# Substitutions in a nanobody modelled against a TerB family protein

The target was a TerB family tellurite resistance protein from Cytophagia, possibly a single domain of it.

Target sequence: MNTDPNLYIGLGSAVYALVKADGHLQSVESLRARMVLIEQPHGDLAMQSFILREHYDTAPEEAYTFALRCFVTNRKALSKNLKRNFVALMQRVAESDQQVSGKEVEFIERFRRDIQQL

Starting nanobody, numbered sequentially: QVQLVESGGGLAKPGGSLRLSCVATGTIIDVEDMGWYRQAPGKDRELVAEIKVDGSTNYADSVKGRFTISRDDAKNAVYLQMSDLKSEDTAVYYCNILLITTGGGYSSLRNYWGQGTRVTVSS

Predicted complex (target, then binder):
């Protein structure tokens, strides 16, 4: 099991970008995303990364760029299995809000394409 | 919106040297991994050298000790110093740069390729 903390710091930022994609992040959406993140290896760091962006109302594309930097820098630890798990986690977060928006679908597809480059 | 401009190719004699340069321009957030590939007539494109964002390098066995890759992130540039050139080094050399770009306000991770610069090594 790969447990590189920097990948999970990136993951938290990417999940923030996903749930912020529609522009406004409601408290119930934030809680649901954090509940999914906390169960991961280094879930405390992933959740802290998410909360930091929420606190500063970070633009979603700024948060996503930070996540990409984390993944590229730590790509030796980013296995094929972990890529699949991260995509599945993003889908799980999007589905926790009852309906997956078109912007969330587009974001997850972009995430899938980008992470596959690594 | 991103372009790679290669230079420094040309004609060299066996034992000679050339320095290839590749500069990325356009809507670039970060450059990440950089590398040089080559393709001789009738052969597949092959990796020559790569340099990752952390500075680590990888070289094809056929060029180890003769070629040196380096990068200048302030200029979004990658270089290949080629020494002790041999006839089998004759090829078109392409740079490849993995970078984070933006288009329409959306960040993405993209691989870009140069148009190629020809290196000919002949006596």
């Amino acid at each position: 099991m790969n447990t590189d903390p920097n990948l999970y710091i990136g993951l938290g930022s990417a999940v923030y970008a996903l749930v912020k994609a529609d522009g406004h992040l409601q408290s119930v959406e934030s809680l649901r995303a954090r509940m999914v993140l906390i169960e991961q290896p280094h879930g405390d760091l992933a959740m802290q990364s998410f909360i930091l962006r929420e606190h500063y109302d970070t633009a979603p594309e700024e948060a996503y760029t930070f996540a990409l930097r984390c993944f590229v820098t730590n790509r030796k630890a980013l296995s094929k299995n972990l890529k699949r798990n991260f995509v599945a986690l993003m889908q799980r977060v999007a589905e926790s809000d009852q309906q997956v928006s078109g912007k969330e679908v587009e974001f997850i597809e972009r995430f899938r394409r980008d992470i596959q480059q690594l | 919106q991103v372009q790679l401009v290669e230079s420094g190719g040309g004609l060299a004699k066996p034992g000679g040297s050339l320095r290839l340069s590749c500069v990325a321009t356009g809507t670039i957030i970060d450059v990440e991994d950089m590398g040089w590939y080559r393709q001789a007539p009738g052969k597949d494109r092959e990796l020559v050298a790569e340099i990752k964002v952390d500075g680590s390098t990888n070289y094809a066995d056929s060029v180890k000790g003769r070629f040196t890759i380096s990068r200048d992130d302030a200029k979004n540039a990658v270089y290949l110093q080629m020494s002790d050139l041999k006839s089998e080094d004759t090829a078109v050399y392409y740079c490849n740069i993995l970078l984070i770009t933006t288009g329409g306000g959306y960040s993405s991770l993209r691989n870009y390729w140069g148009q190629g610069t020809r290196v000919t090594v002949s006596s």

All structures and effects below were predicted computationally, and none was confirmed by experiment.

## 1. L98M/S107K/S108I

In the nanobody's CDR3, Ser107 hydrogen-bonded through its backbone to target Glu61 and Arg110, and also bonded to Thr65. Leu98 grazed target Arg75 and Leu118, and Ser108 grazed Leu68 and Asp114. Predicted binding under L98M/S107K/S108I was severely impaired, and the starting sequence remained the working design. No reliable complex emerged. A long, charged lysine may have disturbed the bonds at 107, although any of the substitutions could have contributed.

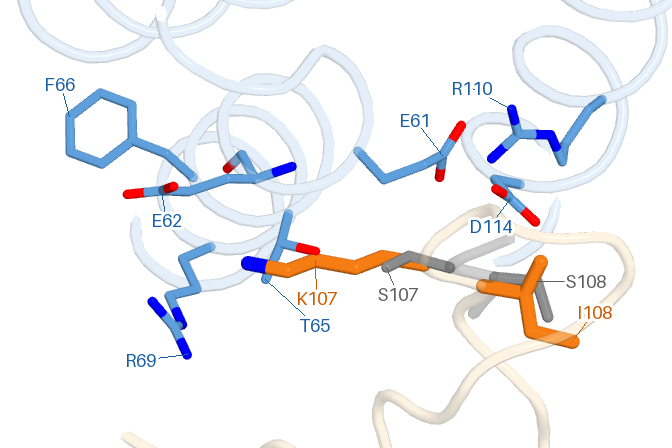
S107K and S108I overlaid on the earlier pose near target Glu61, Thr65 and Asp114, with old side chains gray, new ones orange and target residues blue. Dashes in these pictures mark polar contacts in a single prediction; some don't hold up in repeat predictions, and the text doesn't count them.

## 2. I29V/S107K/N111S

S107K was combined with changes to CDR1 Ile29, which lightly touched target Thr65 and Arg69, and CDR3 Asn111, which hydrogen-bonded to target Gln117. Computed binding fell far below that of the working design, and the mutant was dropped. Its placement was again uncertain, making the shared Lys107 the likeliest cause.

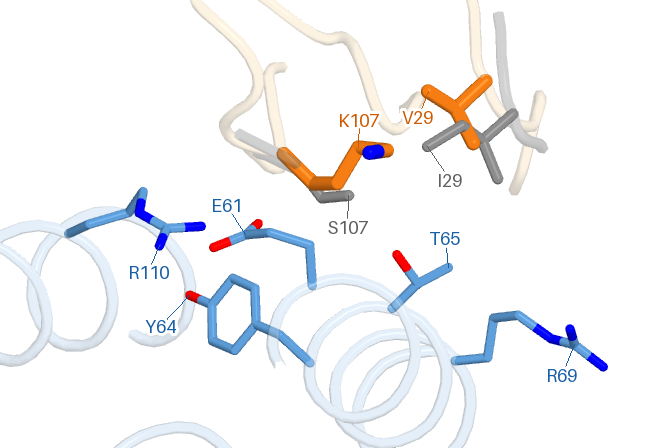
S107K and I29V with target Glu61, Thr65, Arg69 and Arg110.

## 3. L98F/L109P

Leu98 lay at the edge of the interface, whereas CDR3 Leu109 packed against target Val72, Asp114, Gln117 and Leu118 and made a backbone hydrogen bond to Asp114. Judged against the working design, the mutant's predicted hold was far looser, and it was discarded. No dependable pose was found. Proline lacks both a backbone NH and leucine's reach, so it may have removed the bond and the packing together.

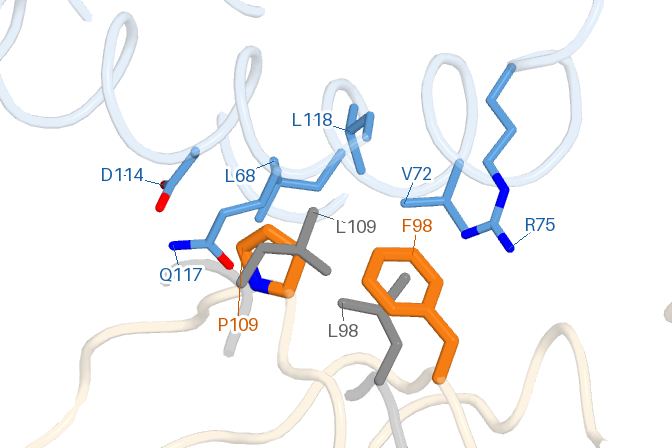
L109P and L98F with target Val72, Asp114 and Leu118.

## 4. D33L/Y106F

CDR1 Asp33 formed a salt bridge with target Arg75, and CDR3 Tyr106 rested against target Glu61 and Arg110. The pair hurt modelled binding and was not kept. Phe106 retained the tyrosine's contacts, but Leu33 merely packed against Arg75. New contacts elsewhere, including a salt bridge from binder Glu32 to target Arg69, apparently did not offset the lost charge pair.

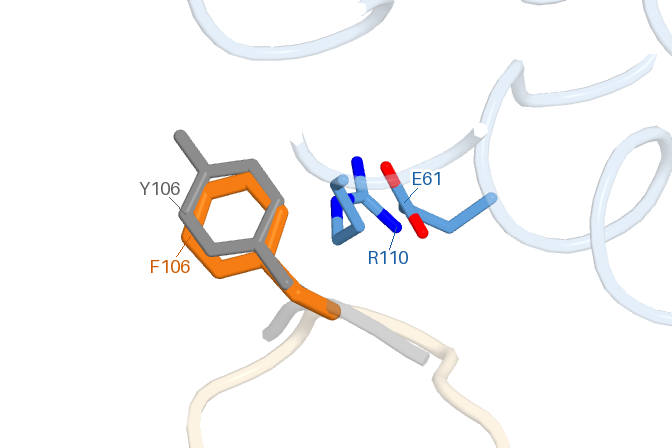
Y106F with target Glu61 and Arg110.

## 5. V53A/I100S/S107D

CDR2 Val53 brushed target Val72 and Thr73, CDR3 Ile100 packed against target Leu68, and Ser107 carried its hydrogen bonds. With these substitutions, expected affinity was much lower, and the working design stood. The complex could not be placed reliably. Serine probably gave up the hydrophobic contact with Leu68, and Asp107 may have been repelled by target Glu61.

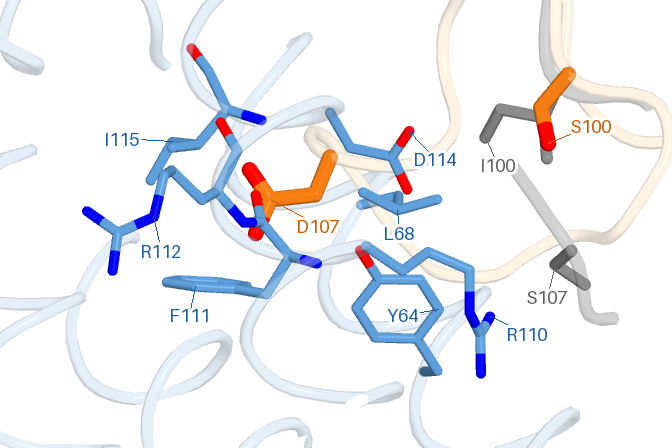
S107D and I100S overlaid on the earlier pose near target Tyr64, Leu68 and Arg110.

## 6. I29V/L109M

Ile29 was peripheral, while Leu109 sat among target Val72, Asp114, Gln117 and Leu118. Predicted binding was greatly impaired, and the mutant was set aside. Val29 touched the same residues as before. Met109 kept the backbone bond and exchanged Gln117 for Leu68, while binder Lys52 came close to the like-charged target Arg75. The site may prefer leucine's branched shape, but these modest shifts did not explain so large a loss.

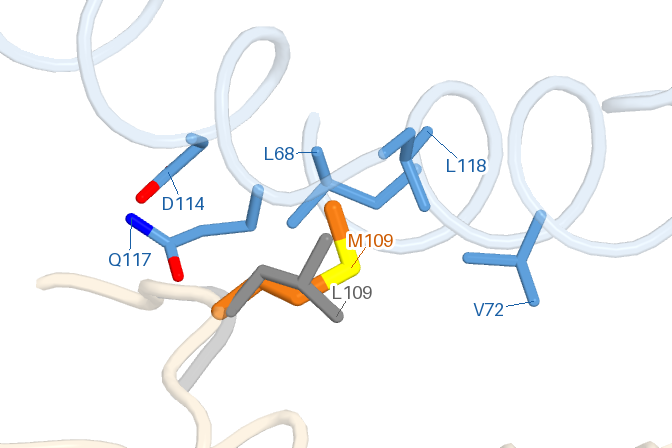
L109M with target Leu68, Val72, Asp114 and Leu118.

## 7. E32D/L109P

CDR1 Glu32, which packed against target Val72, was shortened, and proline replaced Leu109 in its contact with the same valine. Computed binding dropped steeply relative to the working design, so neither change was retained. As with the earlier proline mutant, no credible pose resulted, which pointed to position 109 and left E32D unresolved.

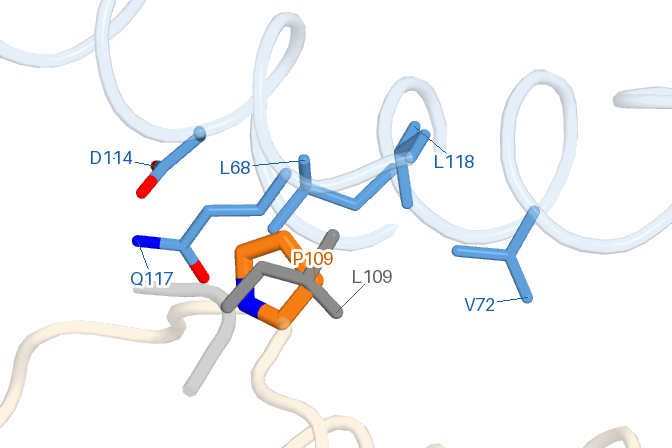
L109P with target Val72, Asp114, Gln117 and Leu118.

## 8. E32Q/G105Y

Glu32 lay against target Val72, and CDR3 Gly105 just reached target Glu61. The mutant's modelled hold was looser than that of the working design, which was kept. Gln32 still packed against Val72, Tyr105 gained no substantial contact, and binder Leu98 and Ile100 added some packing. The contacts did not account for the decline, although replacing glycine may have strained the loop.

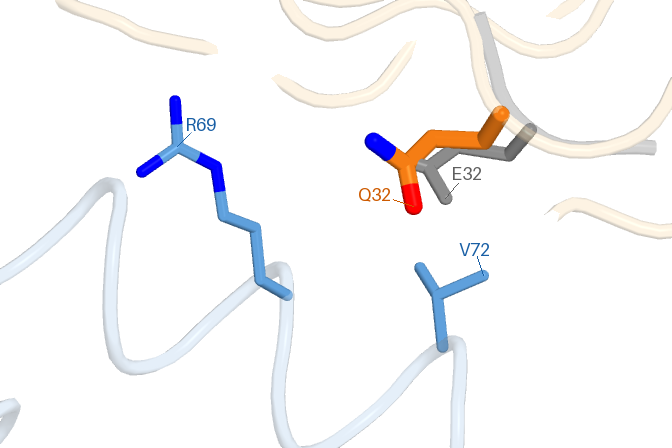
E32Q with target Arg69 and Val72.

## 9. L98W/L109T

Leu98, in slight contact with target Arg75 and Leu118, was enlarged, and Leu109, beside target Val72 and Leu118, was made smaller and more polar. This combination badly hurt predicted binding and was abandoned. The binding mode was undefined. Threonine was probably too short to cover the hydrophobic patch, and tryptophan may have crowded it.

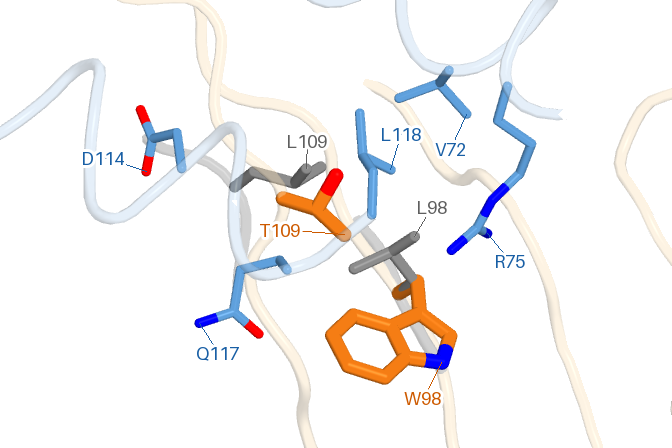
L109T and L98W overlaid on the earlier pose near target Val72, Arg75 and Leu118.

## 10. S107R/L109K

Basic residues replaced Ser107, bonded to target Glu61, Thr65 and Arg110, and Leu109, packed against target Val72 and Leu118. Once both were present, expected affinity was far lower, and the mutant went no further. No trustworthy complex was obtained. Acidic target residues lay near both positions, but any attraction was probably outweighed by the cost of fitting long, charged chains there.

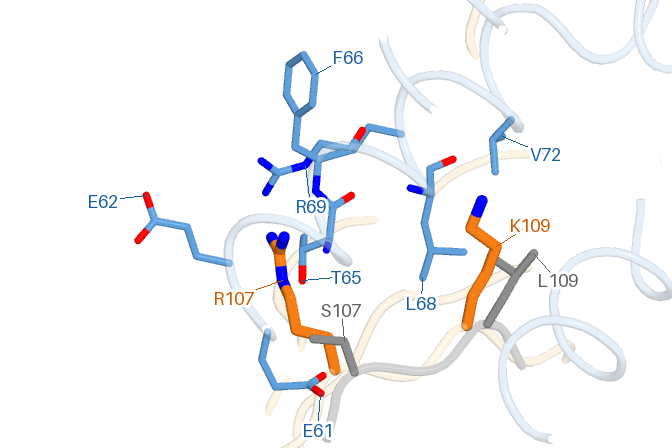
L109K and S107R overlaid on the earlier pose near target Glu61, Thr65, Leu68 and Val72.

## 11. D33W/D54Q/S107R

Asp33 paired with target Arg75, CDR2 Asp54 had no persistent target contact, and Ser107 bonded to target Glu61, Thr65 and Arg110. Modelled binding was severely impaired, leaving the working design unchanged. The pose was again indeterminate. Tryptophan could not form the salt bridge, and arginine may have been too large for position 107.

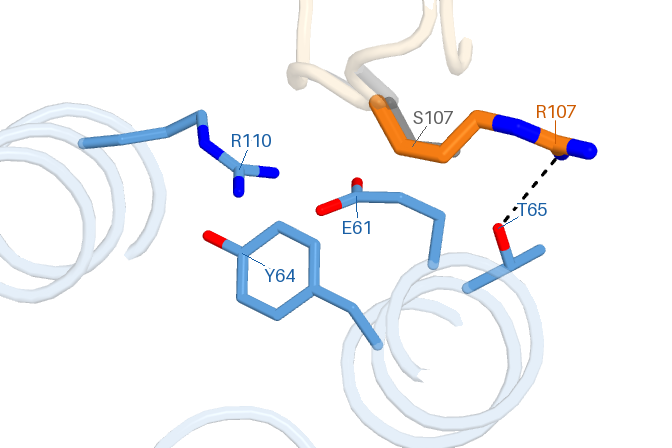
S107R with target Glu61, Tyr64, Thr65 and Arg110.

## 12. D30E/E32L/L98R

CDR1 Asp30 formed a salt bridge with target Arg69, Glu32 packed against target Val72, and Leu98 skirted target Arg75 and Leu118. Computed binding was essentially level with the working design, and the mutant was not adopted. Glu30 kept the salt bridge and added packing on Arg69, and Leu32 stayed on Val72. Arg98 packed against Val72 and Leu118 but approached Arg75, while binder Lys52 neared target Lys76. Repulsion may have cancelled the added packing.

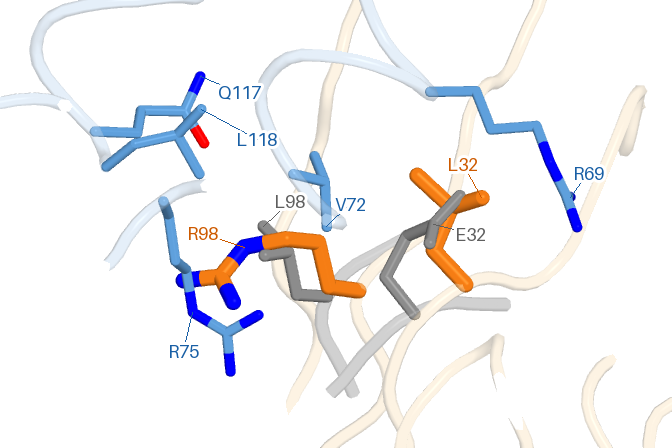
L98R and E32L with target Val72, Arg75 and Leu118.

## 13. S107N/S108T

Ser107 bonded to target Glu61, Thr65 and Arg110, while Ser108 only grazed target Leu68 and Asp114. The mutant's predicted hold was firmer, and it became the working design. Asn107 preserved the serine's bonds, and Thr108 formed a hydrogen bond to Asp114. Binder Leu109 traded packing on Gln117 for a backbone bond, and Tyr106 left Glu61. Compact polar residues thus seemed to extend the hydrogen-bond network, though neither substitution was tested alone.

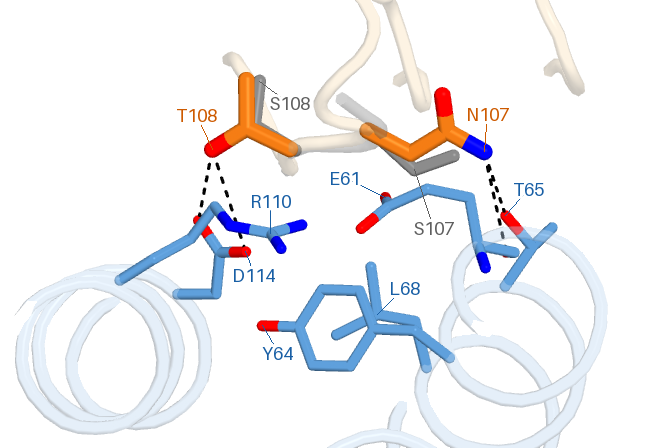
S107N and S108T with target Glu61, Thr65, Arg110 and Asp114.

## 14. I29V/D30E/E32L

In the updated working design, Ile29 brushed target Thr65, Asp30 and Glu32 both formed salt bridges with target Arg69, and Glu32 also packed against Val72. The three CDR1 substitutions helped modelled binding and were carried forward. Val29 remained peripheral, Glu30 kept a salt bridge, Leu32 packed against Val72, and binder Ile100 gained contact with Thr65. One acidic partner apparently sufficed for Arg69, and leucine plausibly suited the nonpolar valine better, but the contributions could not be separated.

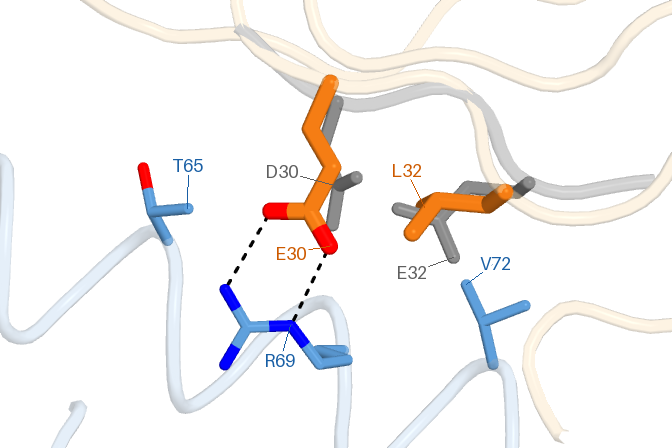
E32L and D30E with target Thr65, Arg69 and Val72.

## 15. D33E/N107Y/N111F

Asp33 paired with target Arg75, Asn107 bonded to target Glu61, Thr65 and Arg110, and Asn111 now made only slight contact with target Gln117. With these replaced, expected affinity was much lower, and the mutant was dropped. Glu33 kept the salt bridge and reached Val72, and Phe111 packed against Gln117. Tyr107 retained the backbone bonds and leaned on Glu61 but lost the bond to Thr65, suggesting that extra packing could not replace a compact polar residue.

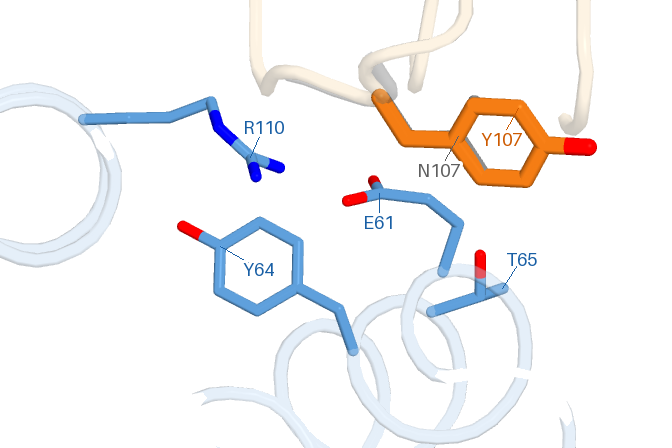
N107Y with target Glu61, Tyr64, Thr65 and Arg110.

## 16. G105L/Y106R/R110K

Gly105 grazed target Glu61, Tyr106 packed against target Arg110, and the binder's own Arg110, in CDR3, grazed target Gln117. Predicted binding was impaired, and the working design was retained. Leu105 and Lys110 stayed marginal, while Arg106 placed its positive charge against target Arg110. That repulsion was a likely cause, although losing the flexible glycine may also have mattered.

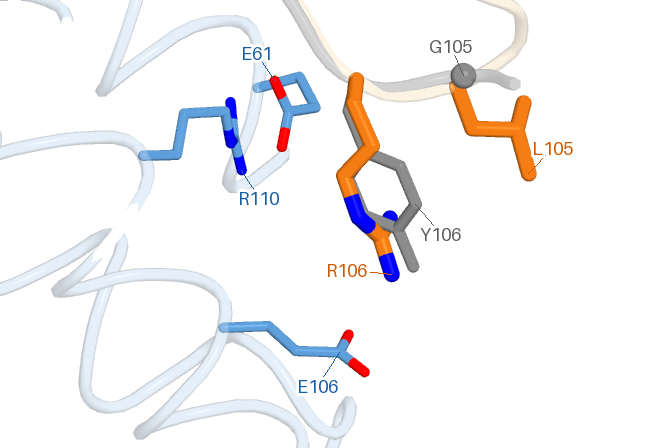
Y106R and G105L with target Glu61, Glu106 and Arg110.

## 17. V53A/Y106F

Val53 now packed against target Thr73, and Tyr106 against target Arg110. Computed binding was about equal to that of the working design, which stayed in place. Ala53 lost its contact, Phe106 kept its packing, and binder Asn107 gained a bond to the backbone of target Glu61. The Thr73 contact and the tyrosine hydroxyl both appeared dispensable, which further implicated D33L in the decline of mutant 4.

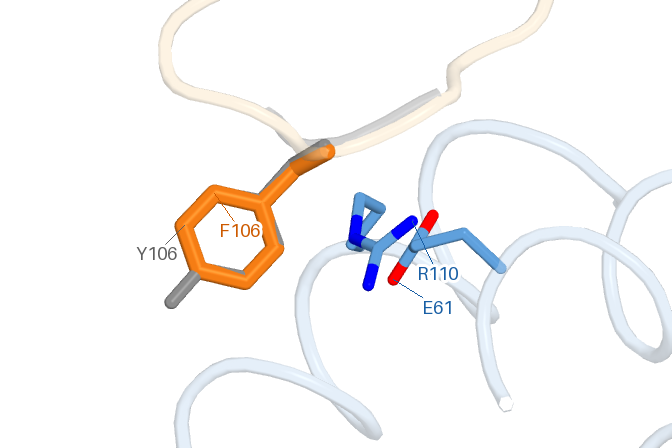
Y106F with target Glu61 and Arg110.

## 18. Y106L/N111D

Tyr106 lay against target Arg110, and Asn111 at the fringe near target Gln117. The mutant's predicted hold was neither appreciably firmer nor looser, and it was not adopted. Leu106 maintained the packing, Asp111 remained marginal, and binder Asn107 again bonded to the backbone of target Glu61. An aromatic ring therefore seemed unnecessary at 106.

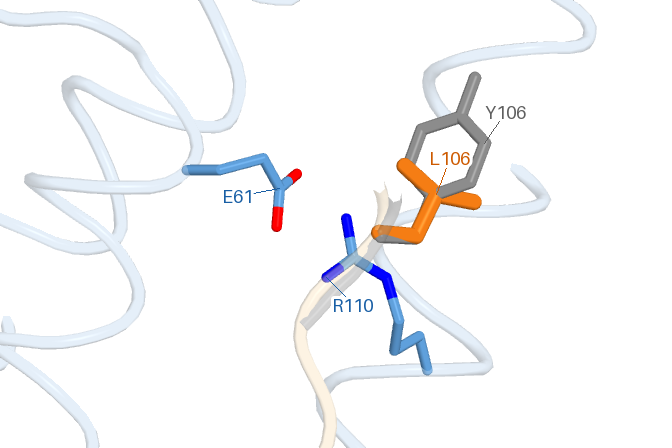
Y106L with target Glu61 and Arg110.

## Final design and the target's preferences

The best design was mutant 14, carrying I29V/D30E/E32L/S107N/S108T. Its interface was modelled with confidence, and its predicted binding far exceeded that of the starting nanobody.

Final sequence: QVQLVESGGGLAKPGGSLRLSCVATGTIVEVLDMGWYRQAPGKDRELVAEIKVDGSTNYADSVKGRFTISRDDAKNAVYLQMSDLKSEDTAVYYCNILLITTGGGYNTLRNYWGQGTRVTVSS

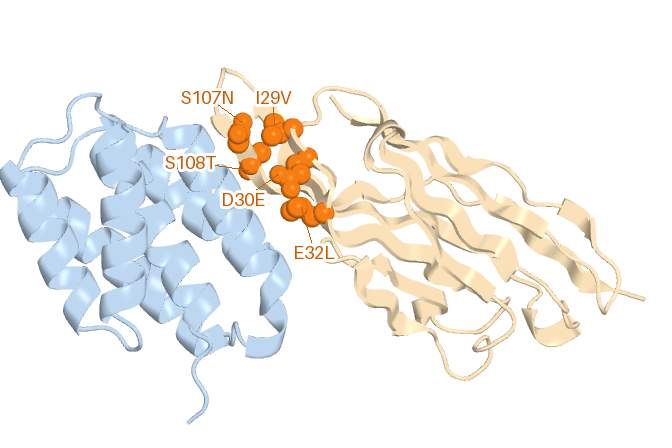
The final complex, with the target pale blue, the binder pale orange and side chains that differ from the start as orange spheres.

The predictions favored an interface carried by CDR3 positions 107 to 109. Compact, neutral polar residues suited 107 and 108, bonding to target Glu61, Thr65, Arg110 and Asp114. Leucine at 109 covered target Val72 and Leu118, supported by binder Leu32 and Leu98 on Val72 and Ile100 on Thr65 and Leu68. In CDR1, acidic residues at 30 and 33 were favored opposite target Arg69 and Arg75. Position 106 accepted aromatic or aliphatic side chains, and 53 and 111 tolerated modest changes.

The predictions argued against charged or bulky residues at 107, replacing Leu109 or Gly105, removing the charge at 33, and placing positive charge beside target Arg75 or Arg110. Because every mutant combined substitutions, these preferences remained inferences.